# Designing a nanobody against a YCII-related domain-containing protein

The target is a YCII-related domain-containing protein from Actinomycetes.

Target sequence: MSLNSASPSIGRRLFAGQAFVLLVEYTAPLERIDELLDAHRAWLDSHFADGTFLVSGPRVPREGGTILATGESRSQLEQVICHDPFVQAGAARYQIVEFTPTRGPYA

Starting nanobody, numbered sequentially like the target: QVQLVESGGGLVQAGGSLRLSCAASGITFSILRMGWYRQAPGKERELVAGIDVVTGIIYYADSVKGRFTISRDNAKNTVYLQMNSLKPEDTAVYYCAAFVRLGEYEYYWGQGTQVTVSS

In silico complex, binder last:
């Protein structure tokens, strides 16, 4: 950081504390997933807007999804994922992999 | 697994009160959040109230704030929903729900209990 530029509080960290890989596994046929997809995307969009989610996409092959997220704690992410329409409909389940970002252009 | 047993539903006149209870059993240390959802005929299931087991943070739907109170007895793994000033639009099947971590994160549900509010 230059002494003549931005303060550390305005820095380029993409992760607000901790980083999370949210691994989504579909537990219903793709037809059912597609019926829920608009609601799921609305939920994603609200968390892209609040900065919790950084990127998401379907797995290859399409057996689930992956969301890269940030937050202060695992429990914050637990509160977020319990509102996913896929989970509330019994169409998906999650794993959370938490890590502390220490290296790389976005750490 | 986690099993949820609900009780306390019934028929009540508008303005009346009911108290729902839900006892959890099984691998209860895996429960992260407990709460109540409701579903009226022809409507989507909606979250009514929830409580985070660890932090104690409580959520209420706007439609029930000030009228419903969720509470938890940690010693018995039981949650309660005190429903006061009931309105006909509160008529629904009420489901106890637990958000659970057993390797993966998912919901477990009770069988539901009918609440009917007549005018």
């Amino acid at each position: 950081m230059s002494l003549n530029s931005a303060s550390p509080s305005i820095g380029r960290r993409l992760f607000a504390g901790q980083a999370f890989v949210l691994l989504v596994e579909y537990t219903a046929p793709l037809e059912r997933i597609d019926e829920l997809l608009d609601a799921h995307r609305a939920w994603l969009d609200s968390h892209f807007a609040d900065g919790t989610f950084l990127v998401s996409g379907p797995r290859v092959p399409r057996e689930g999804g992956t969301i890269l997220a940030t937050g202060e704690s695992r429990s914050q992410l637990e509160q977020v994922i319990c509102h996913d329409p896929f989970v509330q409909a019994g169409a998906a389940r999650y794993q959370i992999v938490e890590f502390t970002p220490t290296r790389g252009p976005y750490a | 697994q986690v099993q949820l047993v609900e009780s306390g539903g019934g028929l009540v006149q508008a303005g009346g009160s009911l108290r729902l209870s839900c006892a959890a059993s099984g691998i209860t240390f895996s429960i992260l959040r407990m709460g109540w959802y409701r579903q009226a005929p022809g409507k989507e299931r909606e979250l009514v109230a929830g409580i985070d087991v660890v932090t104690g943070i409580i959520y209420y739907a706007d439609s029930v704030k000030g009228r419903f109170t969720i509470s938890r007895d940690n010693a018995k793994n039981t949650v309660y929903l005190q429903m006061n000033s009931l309105k006909p639009e509160d008529t629904a099947v009420y489901y106890c729900a637990a958000f659970v971590r057993l390797g993966e994160y998912e919901y477990y549900w009770g069988q539901g209990t009918q609440v009917t509010v007549s005018s």

All structures and binding effects described here are computed, not measured.

Variant 1. Y105H and E106A alter CDR3 of the starting design, the first baseline. Binder Tyr105 hydrogen-bonds to target Arg74 and Glu78, packs against Glu78, Ile81, Tyr94 and Ile96, and pairs its backbone with Tyr94. Binder Glu106 lies against target Arg93. The predicted change in binding is a large decrease. No reliable pose emerges, possibly because histidine cannot span tyrosine's many partners.

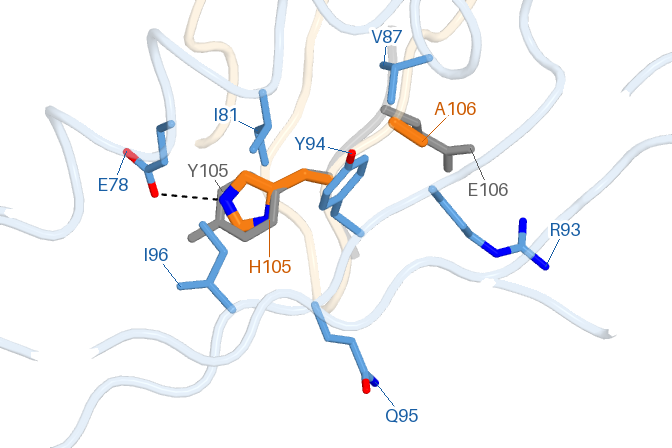
Y105H and E106A near target Glu78, Ile81, Arg93 and Tyr94, with old side chains gray, new ones orange and target residues blue. Each close-up shows one of several predicted models, with close polar atoms joined by dashes; the text goes by what most predictions agree on, which may be fewer bonds.

Variant 2. R33H replaces a CDR1 arginine resting on target Cys82, and R101W replaces a CDR3 arginine near the like-charged target Arg74. With both installed, the binder is predicted to be far inferior. Its placement is uncertain, and any relief of charge repulsion may be outweighed by poorly fitting rings.

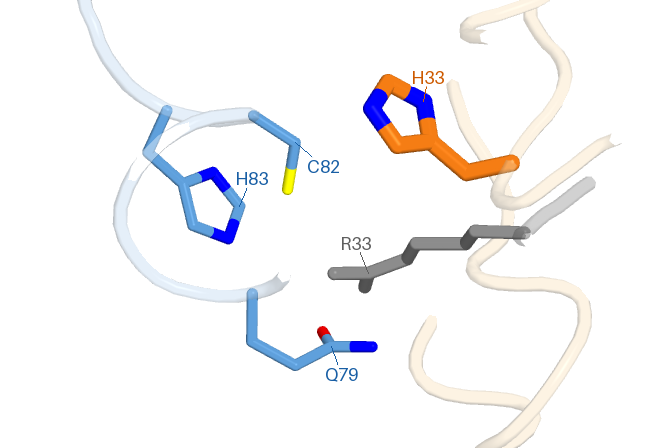
R33H beside target Gln79, Cys82 and His83.

Variant 3. D52S shortens a CDR2 aspartate that hydrogen-bonds to target Gln79. Y107F removes the hydroxyl from a CDR3 tyrosine that hydrogen-bonds to the backbone of target Cys82 and packs against Cys82, Val87 and Gln88. The pair seems to hurt predicted binding. The complex cannot be modelled with confidence, and the loss of either hydrogen bond could be responsible.

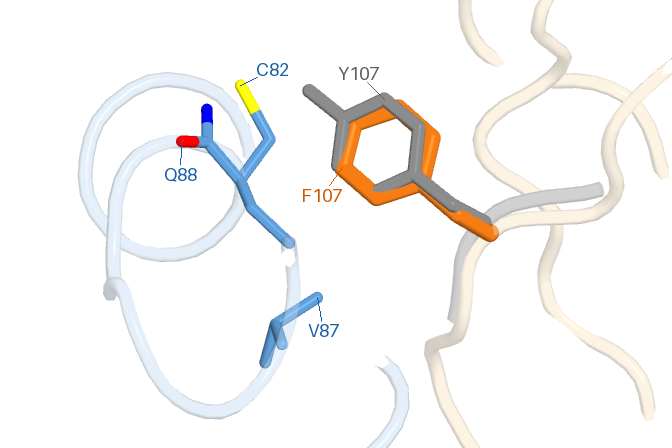
Y107F with target Cys82, Val87 and Gln88.

Variant 4. F99L and G103S both fall in CDR3, where Phe99 covers target Ile81, Cys82 and Val87, and Gly103 grazes target Gln95. Computed binding decreases sharply, and no dependable pose is found. Leucine may cover this hydrophobic patch less fully, or serine may restrict a loop that needs glycine's flexibility.

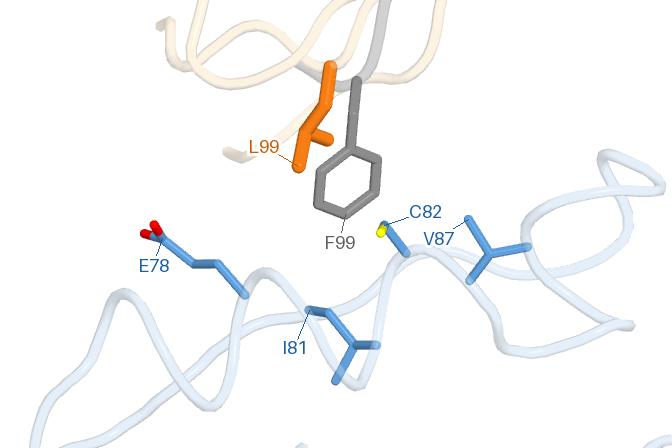
F99L overlaid on the baseline pose, near target Ile81, Cys82 and Val87.

Variant 5. F99L and Y107R remove two binder rings that share target Cys82 and Val87. With these installed, the binder is expected to be much poorer. Its position is unresolved, plausibly because a smaller side chain and a charged one are weak substitutes on this largely nonpolar helical surface.

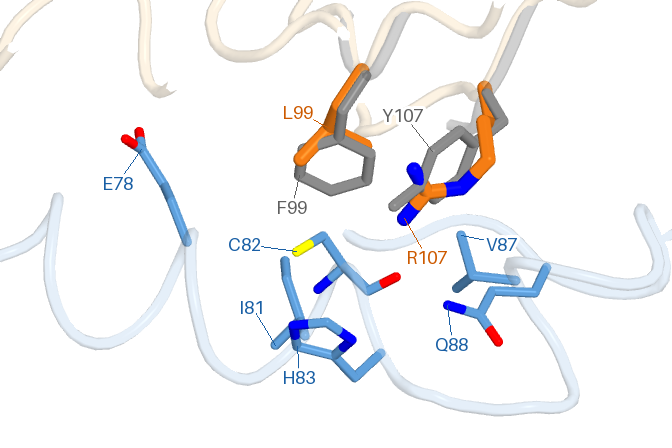
Y107R and F99L overlaid on the baseline pose, near target Ile81, Cys82, Val87 and Gln88.

Variant 6. Y105F and Y107R alter the binder tyrosines that hydrogen-bond to target Arg74 and Glu78 and to the Cys82 backbone, respectively. The change appears to hurt modelled binding badly. No convincing complex forms. Phenylalanine keeps the ring at 105 without its hydroxyl, but that loss cannot be separated from the effect of arginine at 107.

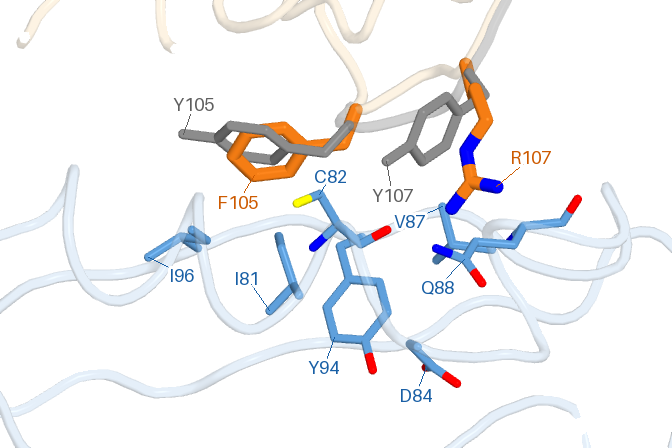
Y105F and Y107R overlaid on the baseline pose, near target Ile81, Cys82, Val87 and Tyr94.

Variant 7. D52I removes the binder carboxylate that bonds to target Gln79, while Y107R replaces the ring lying on target Cys82, Val87 and Gln88. The prediction is a large decrease in binding, with no trustworthy pose. All three variants with binder Arg107 fare this way, which casts suspicion on it, although it never appears alone.

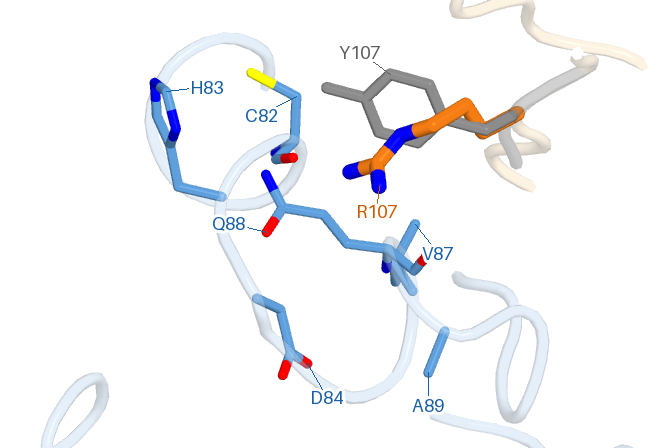
Y107R overlaid on the baseline pose, near target Cys82, Val87 and Gln88.

Variant 8. G103F adds a ring where the binder only brushes target Gln95, and Y105I replaces the tyrosine bridging target Glu78 and Tyr94. With both in place, the binder is predicted to be markedly inferior. Its docking is uncertain. Isoleucine has neither tyrosine's reach nor its hydroxyl, and phenylalanine may distort the loop.

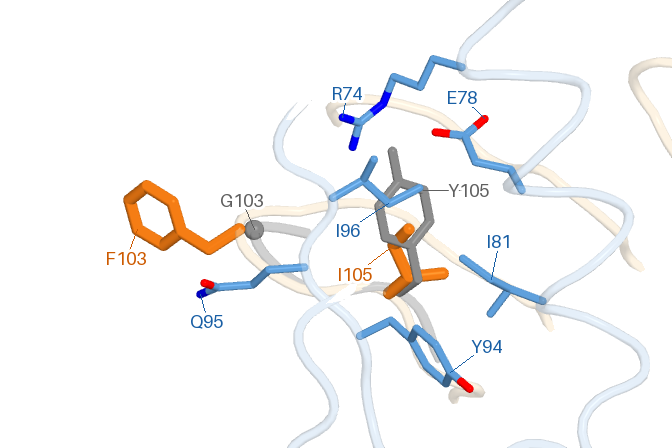
Y105I and G103F among target Arg74, Glu78, Tyr94 and Gln95.

Variant 9. L32Q and R33W change neighboring CDR1 residues that pack against target Glu78 and Cys82, respectively. The pair seems to hurt predicted binding severely, leaving no credible pose. Both variants that replace binder Arg33 with a ring do poorly, so its flexible chain may matter, though each carries a second mutation.

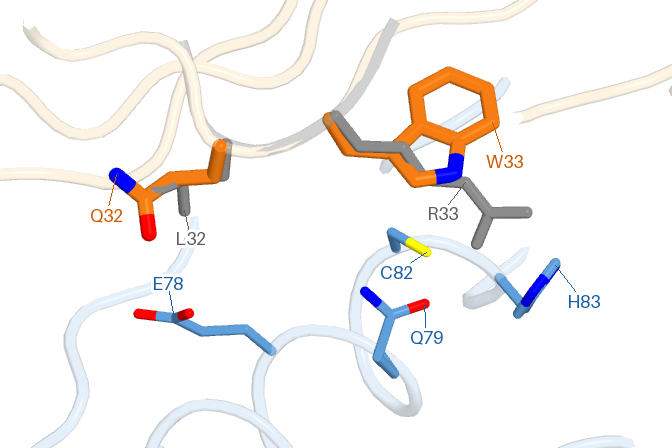
R33W and L32Q overlaid on the baseline pose, near target Glu78, Gln79 and Cys82.

Variant 10. Y105R and Y107Q replace the binder tyrosines that lie on target Ile81 and Tyr94 and on target Cys82 and Val87. Computed binding shows a large decrease, and the binder cannot be placed reliably. Both new residues can form hydrogen bonds, which suggests that polar groups alone cannot replace the rings' packing.

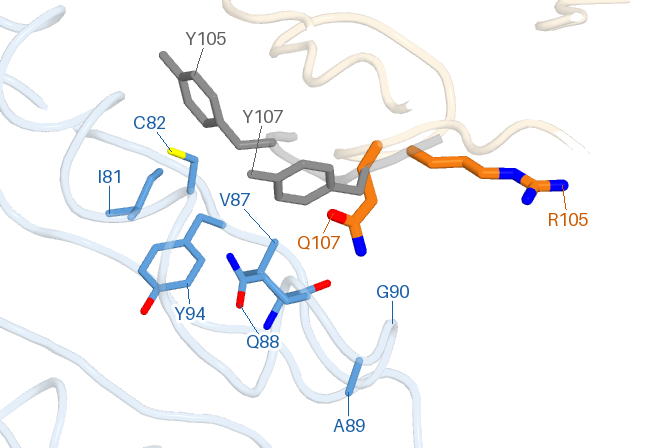
Y105R and Y107Q overlaid on the baseline pose, near target Ile81, Cys82, Val87 and Tyr94.

Variant 11. T55E changes a CDR2 threonine with no stable target contact, and E106Y changes the CDR3 glutamate lying against target Arg93. With these installed, the binder is predicted to be superior, and it becomes the baseline. Binder Glu55 lightly touches target Ser75 and Gln79, while Tyr106 keeps the contact with Arg93. An aromatic face can pack well against arginine, a plausible source of the gain, but Glu55 may also contribute.

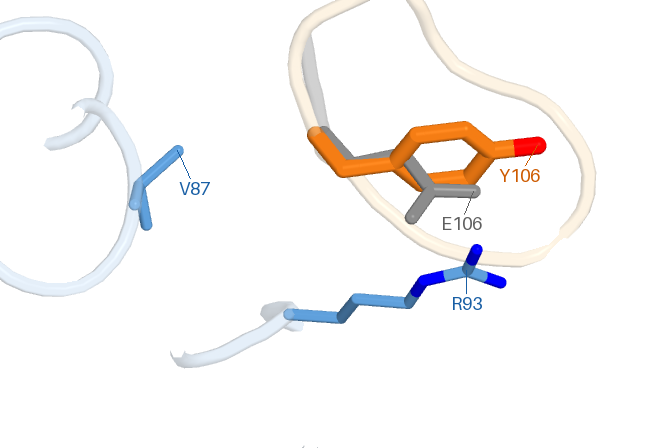
E106Y beside target Val87 and Arg93.

Variant 12. G103H enlarges the binder glycine beside target Gln95. E104Q neutralizes a CDR3 glutamate that packs against target Arg93 and Gln95, forms a salt bridge with Arg93 and sits near the like-charged Glu25. The change appears to hurt predicted binding greatly, with no well-defined pose. The salt bridge may be worth more than the repulsion costs, or position 103 may not tolerate a side chain.

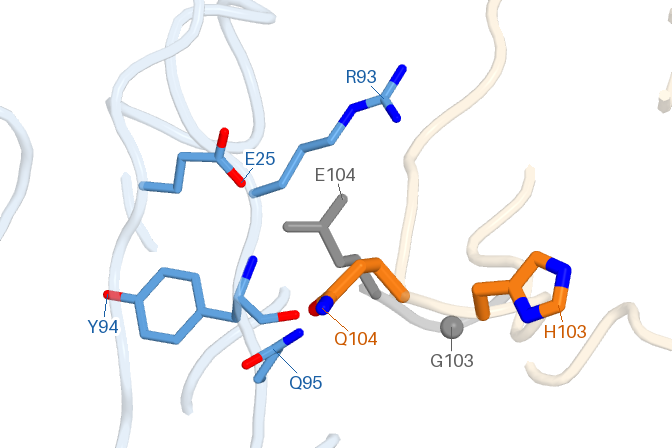
E104Q and G103H overlaid on the baseline pose, near target Glu25, Arg93 and Gln95.

Variant 13. Y106L and Y107L replace the binder rings on target Arg93 and on target Cys82, Val87 and Gln88. The predicted change in binding is a large decrease. Leu106 leaves Arg93 and only grazes Val87, while Leu107 keeps just Gln88 and loses the hydrogen bond. Binder Arg33 loses target Cys82, and Phe99 trades target Val87 for Glu78. Binder Leu47 now meets target His83, and Trp109 bonds to the target's Gln88 backbone. The interface seems to shift around the smaller side chains without making up the loss.

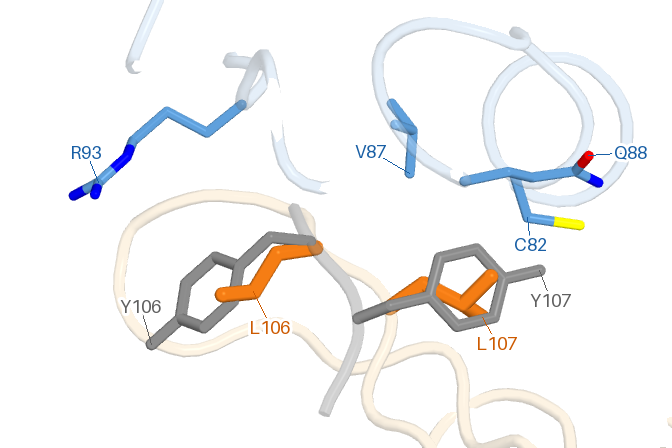
Y107L and Y106L with target Cys82, Val87, Gln88 and Arg93.

Variant 14. Y106I and Y107S alter the same binder tyrosines, which cover the target from Arg93 to Cys82. With both installed, the binder is expected to be far inferior. No firm pose results, probably because neither residue offers a flat face and serine is too short to put its hydroxyl where tyrosine does.

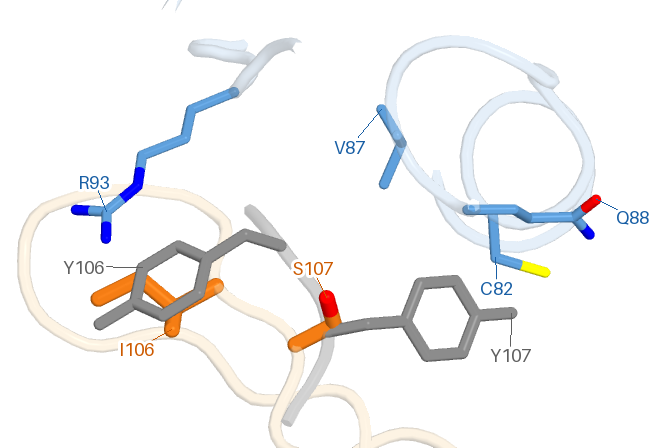
Y107S and Y106I overlaid on the baseline pose, near target Cys82, Val87, Gln88 and Arg93.

Variant 15. F99W enlarges the binder ring on target Ile81, Cys82 and Val87, while Y105F removes the hydroxyl that serves target Arg74 and Glu78. The pair seems to hurt computed binding badly, and the pose is indeterminate. Aromatic character alone appears insufficient: ring size at 99, the hydroxyl at 105 or both may matter.

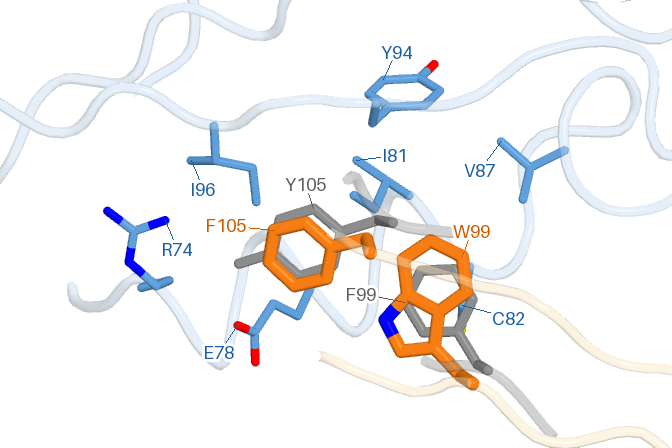
Y105F and F99W overlaid on the baseline pose, near target Arg74, Glu78, Ile81 and Cys82.

Variant 16. L32R replaces the CDR1 leucine packed against target Glu78, and Y59T replaces a CDR2 tyrosine with no lasting target contact. Predicted binding increases, and this variant becomes the baseline. Binder Arg32 keeps the packing and adds a salt bridge to Glu78, while Thr59 makes no steady contact. The charge pair is the likelier cause, though it is not tested alone and binder Asp52 now sits near the like-charged Glu78.

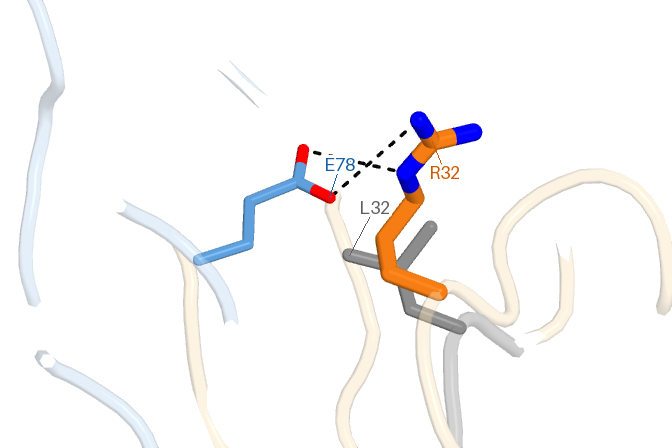
L32R beside target Glu78.

The best design carries L32R, T55E, Y59T and E106Y. It is predicted to bind far better than the starting nanobody, with moderate confidence in the modelled interface.

Final sequence: QVQLVESGGGLVQAGGSLRLSCAASGITFSIRRMGWYRQAPGKERELVAGIDVVEGIITYADSVKGRFTISRDNAKNTVYLQMNSLKPEDTAVYYCAAFVRLGEYYYYWGQGTQVTVSS

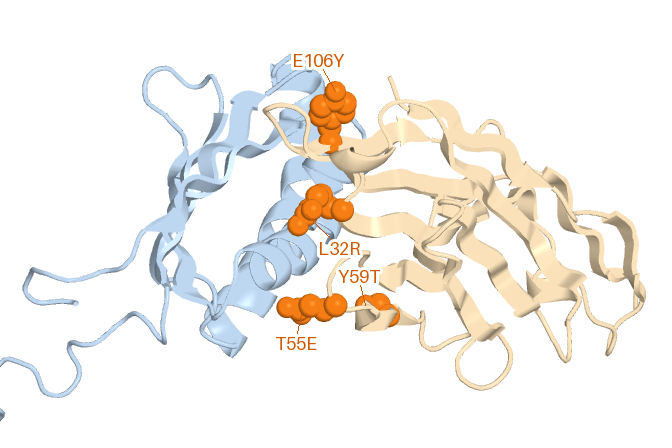
The final complex, with the target pale blue, the binder pale orange and side chains that differ from the start shown as orange spheres.

The predictions favor an aromatic CDR3 spread across the target's helices and adjoining strand. Binder Phe99 covers target Ile81, Cys82 and Val87. Binder Tyr105 and Tyr107 each combine ring packing with hydrogen bonding, the first to target Arg74 and Glu78 and the second to the Cys82 backbone. Binder Arg33 on target Cys82 and framework Tyr37 bonded to target Gln88 support this core.

Around it, the predictions favor complementary partners for the target's charges: arginine at binder position 32 for Glu78, and glutamate at 104 with tyrosine at 106 for Arg93. They disfavor variants that replace Phe99, Tyr105 or Tyr107, even conservatively, add a side chain at Gly103 or put a ring at position 33. Because every mutation comes paired with another, these preferences for single positions remain inferences.